# Fitting an antibody to the ATP synthase epsilon subunit

The surface this antibody covers is a patch of largely hydrophobic beta strands, edged with prolines and acidic side chains. It belongs to the epsilon subunit of ATP synthase F1 from Pseudomonadota. All structures and binding effects here are computed, not measured.

Target sequence: MKFTLLTPAQQLAETEATYVTVAGEAGDFGVLPGHMPLVSTLRPGGTVSVTDKDGKTETFTVSAGVAEVSPTSVVILAETATRA

Starting antibody Fv: VH: EVQLVESGGGLVQPGGSLRLSCAASGFTSKIAIYHWVRQAPGKGLEWVAYIIDYLGTTDYADSVKGRFTISADTSKNTAYLQMNSLRAEDTAVYYCARKTLSEPIGRILLLQYWGQGTLVTVSS VL: DIQMTQSPSSLSASVGDRVTITCRASQDISNYLAWYQQKPGKAPKLLIYSASSLQSGVPSRFSGSGSGTDFTLTISSLQPEDFATYYCQQDLEVPLTFGQGTKVEIK

Computed backbone of the complex, before any changes:
């Protein structure tokens, strides 16, 4: 599945992911390919992690924002974000 | 203080078009979810459409699909509703509503802040 | 689509009365329900989100309860400024849908 991390200013990441974790409004949740469509707010100060096909994981700290999930994609739009 | 100001309402004949605007000011977050909600005279509230700005994700009520288009200009903090092929049943006060992301309250589709509305009258 | 049904359609009450308005969803919506107040000639104003959480600046005499399909808005001691129409709304899924409204009149 395609993972994209955006802010209003720029795109910070784009990769093919096997697993993504998101700090959502109701708590942390995981996304696998084929996940039902979902739109959620991000928990400010929470983390987003993305794991690629090789098992390598990147982690980002995000501010307020939105996660948009489809069966084939995860888009994270945050006011600000930083790599771990 | 936060504010939403609708404009562009007026009198139009059936089959005509109007473009509504919703200008946002005073919000600290740049990312927003904008909604349009309408209220026919003497009637209840009907949700019309939403957009997640920066992403361009939209959805519409069945009653307006194919006729109305919601959009946003992120540089102007403004949402729009292009209304085409207007019908008498589209006569209503049109409210803009916004979910702001500076506080994690409620669901993403929460109608947190509202403008004062703009009247659209569709009449011969 | 999720249909929302409010009861009653209207009511009259005296200042100081306890007022209760109910809202029923056509399917389980968990706690994804909001309540709005609309005064004549004005836009709606958010009172309650997530079924029971009070919006900032809303007086504590307003409270919400319920989950699943049955929800209640309560005004513990009605005030003259509470004369308005009240709407429930589900925010679980699009299309977002509202109850038909409950008009509260002060005698």
């Amino acid at each position: 599945m395609k993972f994209t991390l955006l802010t209003p200013a720029q795109q910070l990441a784009e990769t093919e992911a096997t697993y993504v974790t998101v700090a959502g409004e109701a708590g942390d949740f995981g996304v696998l390919p084929g996940h039902m469509p979902l739109v959620s707010t991000l928990r400010p100060g929470g983390t987003v992690s993305v794991t690629d096909k090789d098992g390598k994981t990147e982690t980002f700290t995000v501010s307020a924002g939105v996660a948009e999930v489809s069966p084939t994609s995860v888009v994270i739009l945050a006011e600000t974000a930083t790599r771990a | 203080e936060v504010q939403l100001v609708e404009s562009g309402g007026g009198l139009v004949q059936p089959g005509g078009s109007l473009r509504l605007s919703c200008a946002a000011s005073g919000f600290t977050s740049k990312i927003a979810i904008y909604h349009w909600v309408r209220q026919a005279p003497g009637k209840g509230l009907e949700w019309v459409a939403y957009i997640i700005d920066y992403l361009g994700t939209t959805d519409y009520a069945d009653s307006v699909k194919g006729r109305f288009t919601i959009s946003a200009d992120t540089s102007k903090n403004t949402a729009y509703l292009q209304m085409n092929s207007l019908r008498a049943e589209d006569t209503a006060v049109y409210y803009c509503a916004r979910k702001t992301l500076s506080e994690p309250i409620g669901r993403i589709l929460l109608l947190q802040y509202w403008g004062q509305g703009t009247l659209v009258t569709v009449s011969s | 689509d999720i249909q929302m049904t409010q009861s009653p359609s209207s009511l009259s009450a005296s200042v100081g009365d306890r007022v209760t308005i109910t809202c029923r969803a056509s399917q389980d919506i968990s706690n994804y329900l909001a309540w709005y107040q609309q005064k004549p000639g004005k836009a709606p104003k958010l009172l309650i989100y997530s079924a029971s959480s009070l919006q900032s600046g809303v007086p504590s005499r307003f409270s919400g309860s319920g989950s699943g399909t049955d929800f209640t808005l309560t005004i513990s001691s009605l005030q003259p400024e509470d004369f308005a129409t009240y709407y429930c709304q589900q925010d679980l899924e699009v299309p977002l849908t509202f109850g038909q409204g409950t008009k509260v009149e002060i005698k």

Numbering runs sequentially along each chain. Antibody residues are labelled by chain, heavy or light, and the starting contacts come from the three heavy CDR loops. Each candidate adds one mutation to the incumbent, the best design so far.

## CDR-H2 and CDR-H3 across the strands

True or false: isoleucine in place of heavy Leu55 is predicted to favor binding over the starting design?

Result: False; predicted binding is about the same. Both isomers rest against target Glu68 and Leu77, so moving the branch point seems to matter little. Leucine stays.

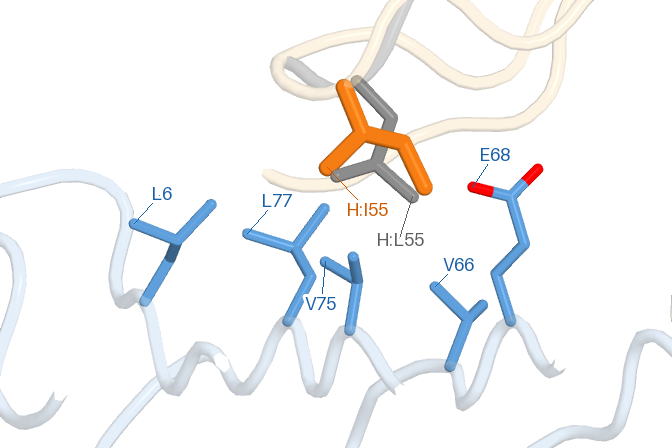
Heavy Leu55 (gray) and its isoleucine replacement (orange), with target residues including Glu68, Val75 and Leu77 (blue). Each close-up shows one of several predicted models, with close polar atoms joined by dashes; the text counts only contacts that most of the models share.

Does valine in place of heavy Ile108 improve binding?

Result: Yes, in the prediction, and this candidate becomes the incumbent. Valine keeps isoleucine's contacts with target Val39, Ser40 and Thr41, gives up Val66, and gains a backbone hydrogen bond to Glu25. The shorter side chain may let the loop settle where that bond can form.

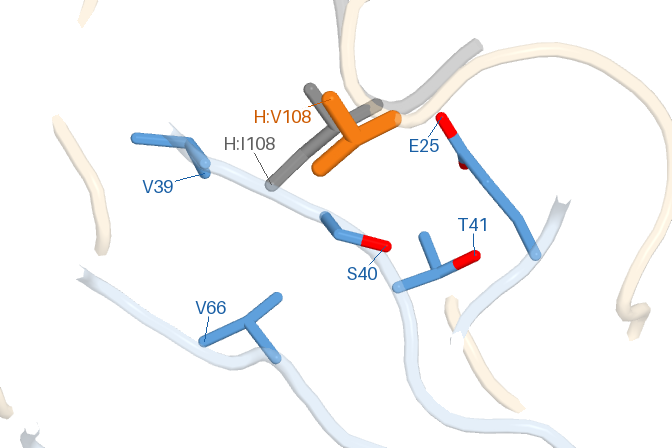
Valine in place of heavy Ile108, beside target Glu25, Val39, Ser40, Thr41 and Val66.

Briefly, what does asparagine in place of heavy Asp53 do to binding?

Result: It improves predicted binding and is carried forward. Either residue only grazes target Leu77, although heavy Ser29 regains its starting contact with target Glu79. Removing a negative charge near an acidic surface is a plausible benefit, but the contacts at this position do not explain the gain.

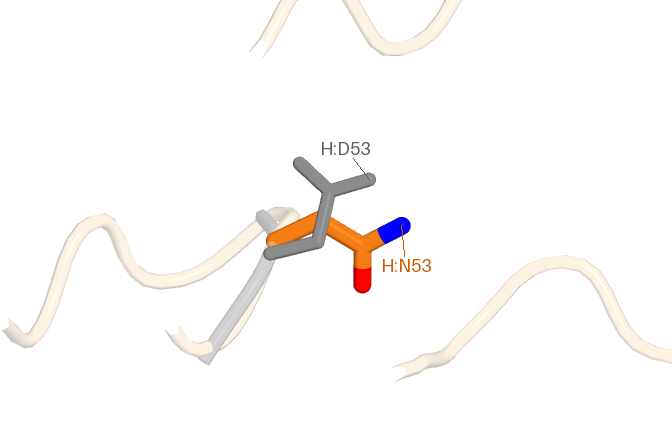
Asparagine in place of heavy Asp53, with no target residue near enough to be drawn.

Is binding preserved, improved or reduced with phenylalanine in place of heavy Pro104?

Result: Predicted binding is preserved, and proline stays. Proline touches target Pro44, while the ring also reaches Glu25, Thr41, Leu42 and Arg43. Heavy Arg107 adds a hydrogen bond to the backbone of target Val39, and heavy Val108 leans on target Glu25. The extra contacts bring no clear gain, perhaps because losing proline's rigidity offsets them.

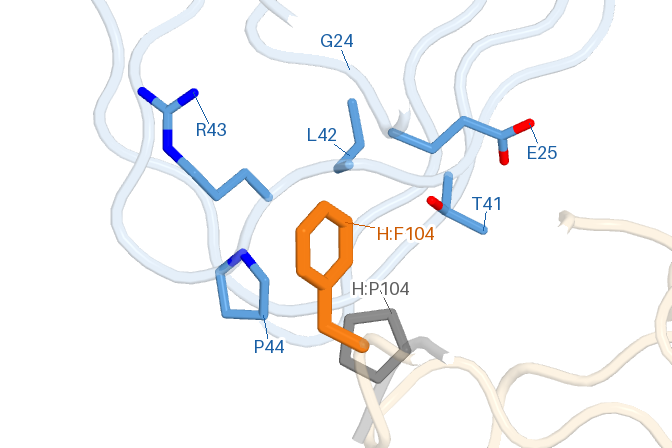
Phenylalanine in place of heavy Pro104, with target Glu25, Thr41, Leu42, Arg43 and Pro44.

## CDR-H1 and CDR-H2, from target Glu68 to Glu79

Would swapping the incumbent for a candidate with phenylalanine in place of heavy Leu55 improve our binder?

Result: No, it is a large predicted setback. In the incumbent, leucine nestles against target Glu68, Val75 and Leu77. With phenylalanine, the complex cannot be modelled reliably, so its contacts are unknown. The ring may be too bulky for a spot that accepts leucine or isoleucine.

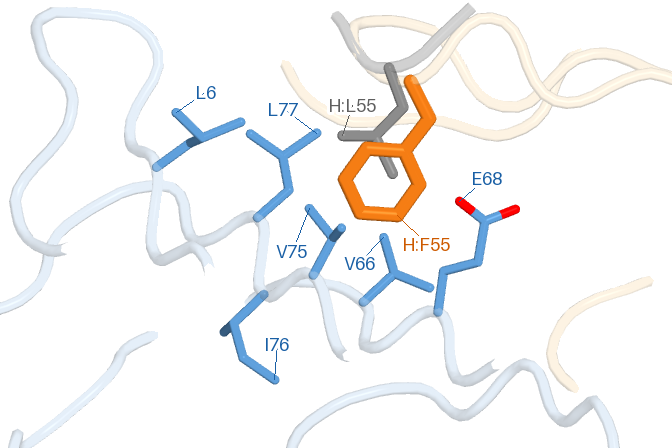
Phenylalanine in place of heavy Leu55, near target Leu6, Glu68, Val75 and Leu77.

True or false: relative to the incumbent, glycine in place of heavy Lys30 would favor binding?

Result: False; it is expected to disfavor binding. Lysine lies against target Pro8 and makes a backbone hydrogen bond to Glu79. Glycine loses both and merely brushes Glu79, while heavy Ser29 trades packing against that glutamate for a hydrogen bond. Glycine's flexibility may loosen the loop, which would explain why a backbone bond disappears with the side chain.

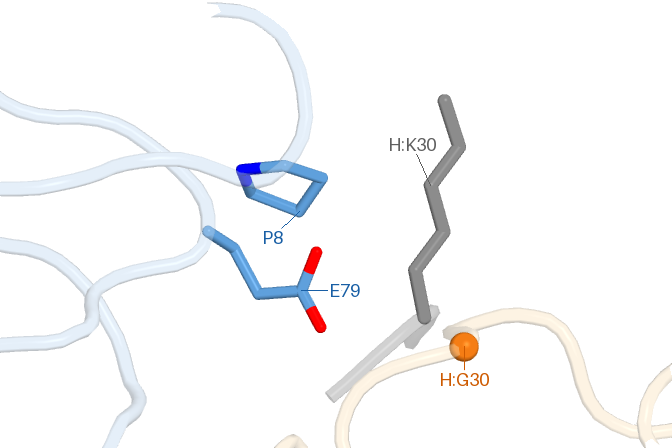
Glycine in place of heavy Lys30, with target Pro8 and Glu79.

Does leucine in place of heavy Ile52 improve binding?

Result: No, it makes modelled binding worse. Isoleucine sits lightly against target Val39, Val66, Glu68 and Leu77, whereas leucine presses on Val66 alone. The firmer contact does not explain the loss, though isoleucine's beta branch may better support the loop's shape.

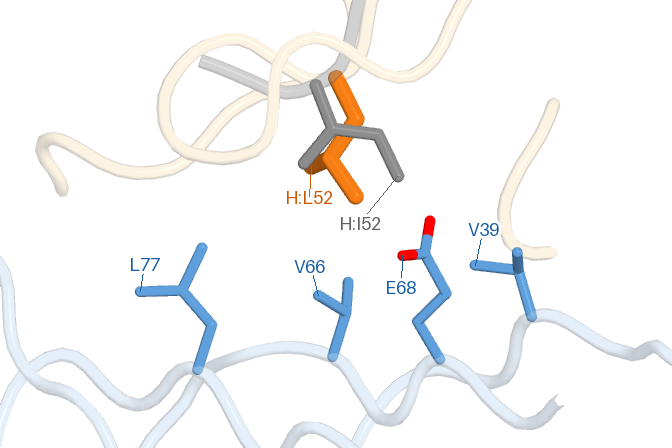
Leucine in place of heavy Ile52, facing target Val39, Val66, Glu68 and Leu77.

In short, how does tryptophan in place of heavy Leu55 affect binding?

Result: It greatly impairs predicted binding. Leucine's fit against target Glu68, Val75 and Leu77 gives way to a complex too uncertain to interpret. Both aromatics tried here fare badly, which suggests limited room.

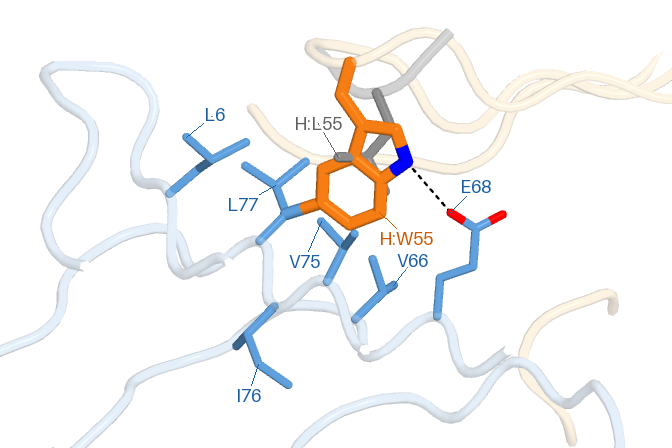
Tryptophan in place of heavy Leu55, near target Val66, Glu68, Val75 and Leu77.

With tyrosine in place of heavy Thr57, is binding preserved, improved or reduced?

Result: Computed binding is sharply reduced. Tyrosine still touches target Glu68 but lacks threonine's hydrogen bond to it. Heavy Leu55 also loses that glutamate, and heavy Pro104 loses target Pro44. Tyrosine carries its hydroxyl much farther from the backbone, probably overshooting the partner and shifting the interface.

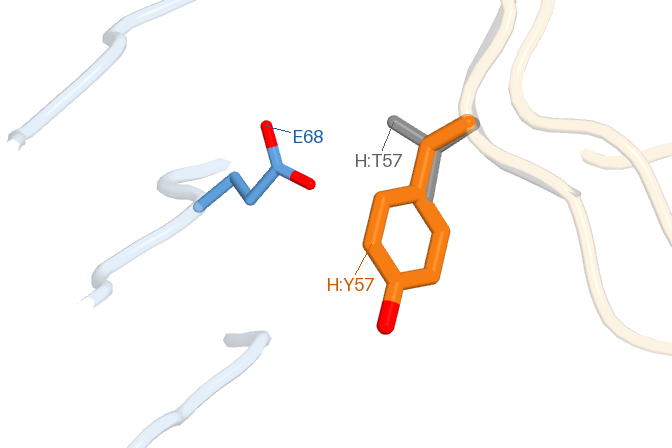
Tyrosine in place of heavy Thr57, next to target Glu68.

## The contacts at target Pro44 and Pro8

Would trading the incumbent for a candidate with isoleucine in place of heavy Pro104 give us a better binder?

Result: No, the prediction is a major setback. The position leaves target Pro44 for Thr4, while heavy Ser29, Lys30 and Leu55 lose their packing against target Glu79, Pro8 and Glu68, respectively. Changes across all three loops suggest that the antibody sits differently. Since phenylalanine is tolerated, losing proline is unlikely to be the whole cause.

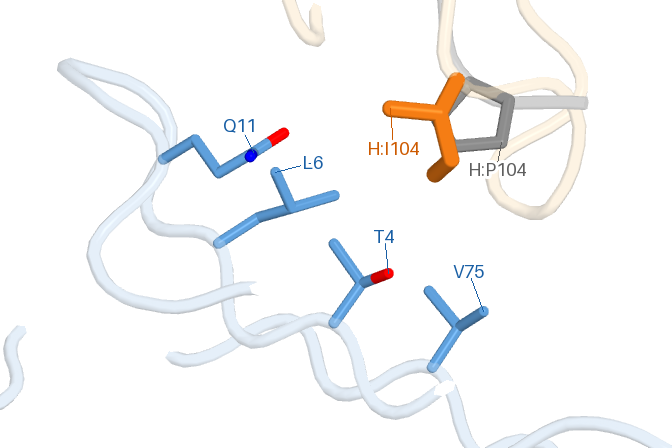
Isoleucine in place of heavy Pro104, with the old binder overlaid on the new pose near target Thr4, Leu6, Gln11 and Val75.

True or false: histidine in place of heavy Tyr54 would favor binding over the incumbent?

Result: False; predicted binding weakens. Both rings meet target Pro8 and Leu77, so the contacts alone do not explain it. A smaller, more polar ring may cover those hydrophobic residues less well.

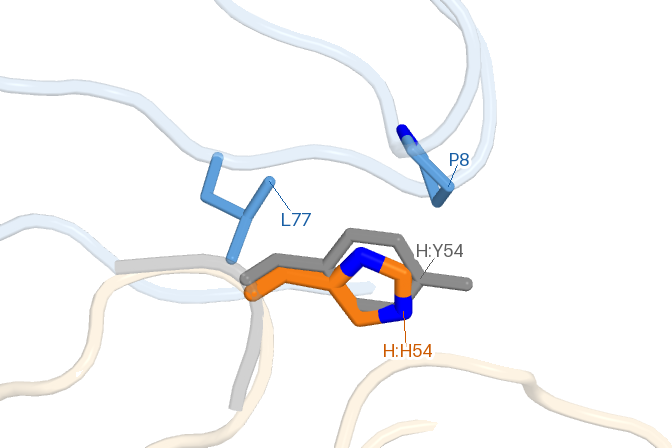
Histidine in place of heavy Tyr54, against target Pro8 and Leu77.

Does phenylalanine in place of heavy Tyr54 improve binding?

Result: No, it is predicted to be roughly neutral, and tyrosine stays. Contact with target Pro8 and Leu77 persists without the hydroxyl. Together with the histidine result, this points to the six-membered hydrophobic ring as the useful part.

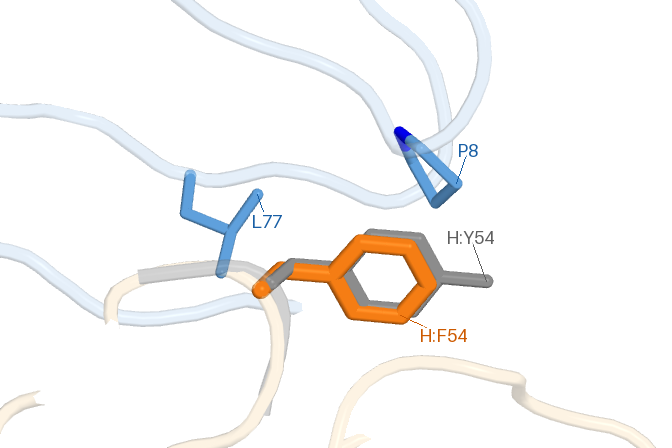
Phenylalanine in place of heavy Tyr54, against target Pro8 and Leu77.

## Around target Glu25, Val39 and Glu68

Briefly, what does arginine in place of heavy Gly106 mean for binding?

Result: It severely impairs modelled binding. Glycine only skims target Glu25. Arginine lies against it and adds a backbone hydrogen bond to target Thr41, but heavy Pro104 comes away from target Pro44. Despite the complementary charges, the loop may need glycine's small size or backbone freedom.

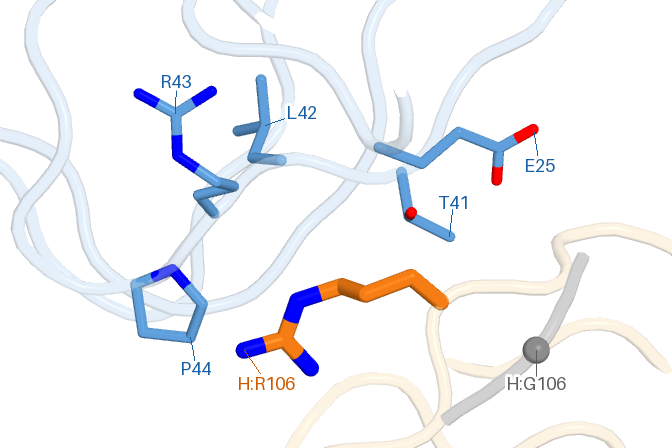
Arginine in place of heavy Gly106, with the old binder overlaid on the new pose near target Glu25, Thr41 and Pro44.

Is binding preserved, improved or reduced by tyrosine in place of heavy Leu109?

Result: Predicted binding is improved, making this the incumbent. Leucine has no consistent target contact, and tyrosine only just reaches target Val39. So faint a touch hardly explains the gain; the ring may instead help brace CDR-H3.

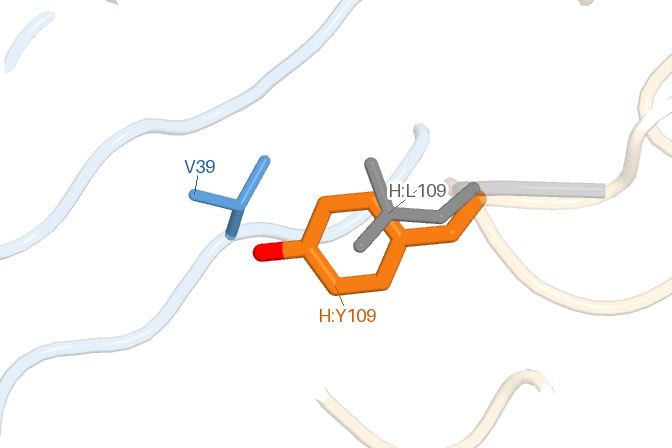
Tyrosine in place of heavy Leu109, near target Val39.

Would replacing the incumbent with a candidate carrying isoleucine in place of heavy Thr57 improve our binder?

Result: No, it is a predicted setback. Isoleucine keeps contact with target Glu68 but has no hydroxyl to bond to it. Heavy Ile52 gains packing against target Val66, while heavy Leu55 loses target Glu68. Both replacements for threonine forfeit the same hydrogen bond, which suggests that it matters.

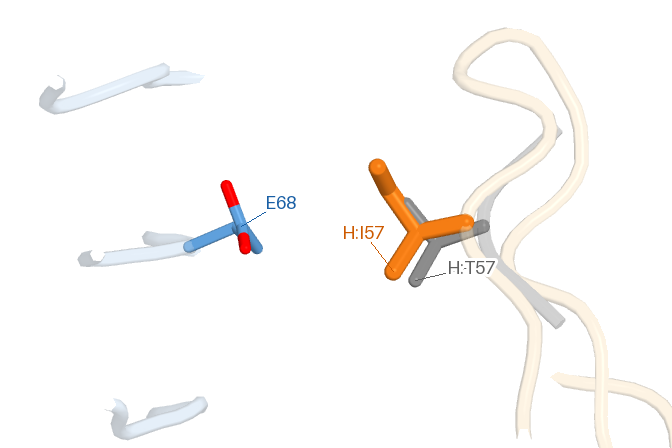
Isoleucine in place of heavy Thr57, next to target Glu68.

## The whole interface

The best design carries three heavy chain mutations: asparagine in place of Asp53, valine in place of Ile108 and tyrosine in place of Leu109. It is predicted to bind far better than the start, and its interface is modelled with confidence.

Final sequence: VH: EVQLVESGGGLVQPGGSLRLSCAASGFTSKIAIYHWVRQAPGKGLEWVAYIINYLGTTDYADSVKGRFTISADTSKNTAYLQMNSLRAEDTAVYYCARKTLSEPIGRVYLLQYWGQGTLVTVSS VL: DIQMTQSPSSLSASVGDRVTITCRASQDISNYLAWYQQKPGKAPKLLIYSASSLQSGVPSRFSGSGSGTDFTLTISSLQPEDFATYYCQQDLEVPLTFGQGTKVEIK

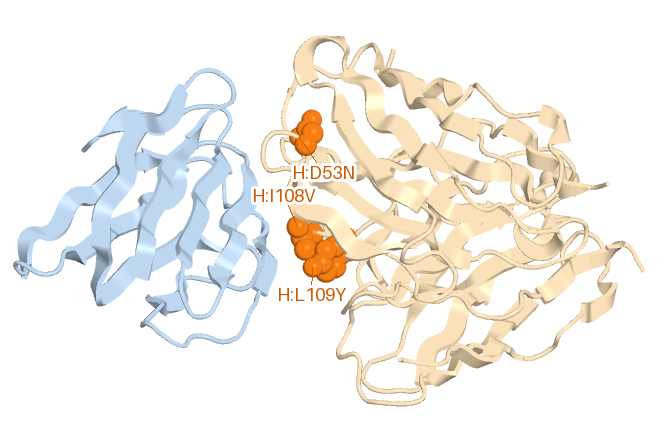
The final complex, with the target pale blue, the antibody pale orange and the mutated side chains as orange spheres.

The predictions favor a binder that covers the hydrophobic strands and offers polar partners to the surrounding glutamates. In CDR-H1, heavy Lys30 and Ile31 cover target Pro8 and make backbone hydrogen bonds to Glu79. In CDR-H2, the preference is for neutral asparagine at heavy 53, tyrosine or phenylalanine at 54, leucine or isoleucine at 55, and threonine at 57 to bond with target Glu68.

In CDR-H3, heavy Leu101 covers target Gly65 and Val66, proline or phenylalanine at heavy 104 meets target Pro44, and heavy Arg107 forms a salt bridge with target Glu25. Compact valine is favored at heavy 108, with tyrosine beside it at 109.

On the heavy chain, the predictions argue against glycine at 30, leucine at 52, histidine at 54, aromatics at 55, losing the hydrogen bond at 57, isoleucine at 104 and arginine at 106. Keeping all three loops seated appears to count for more than adding contacts at any one position.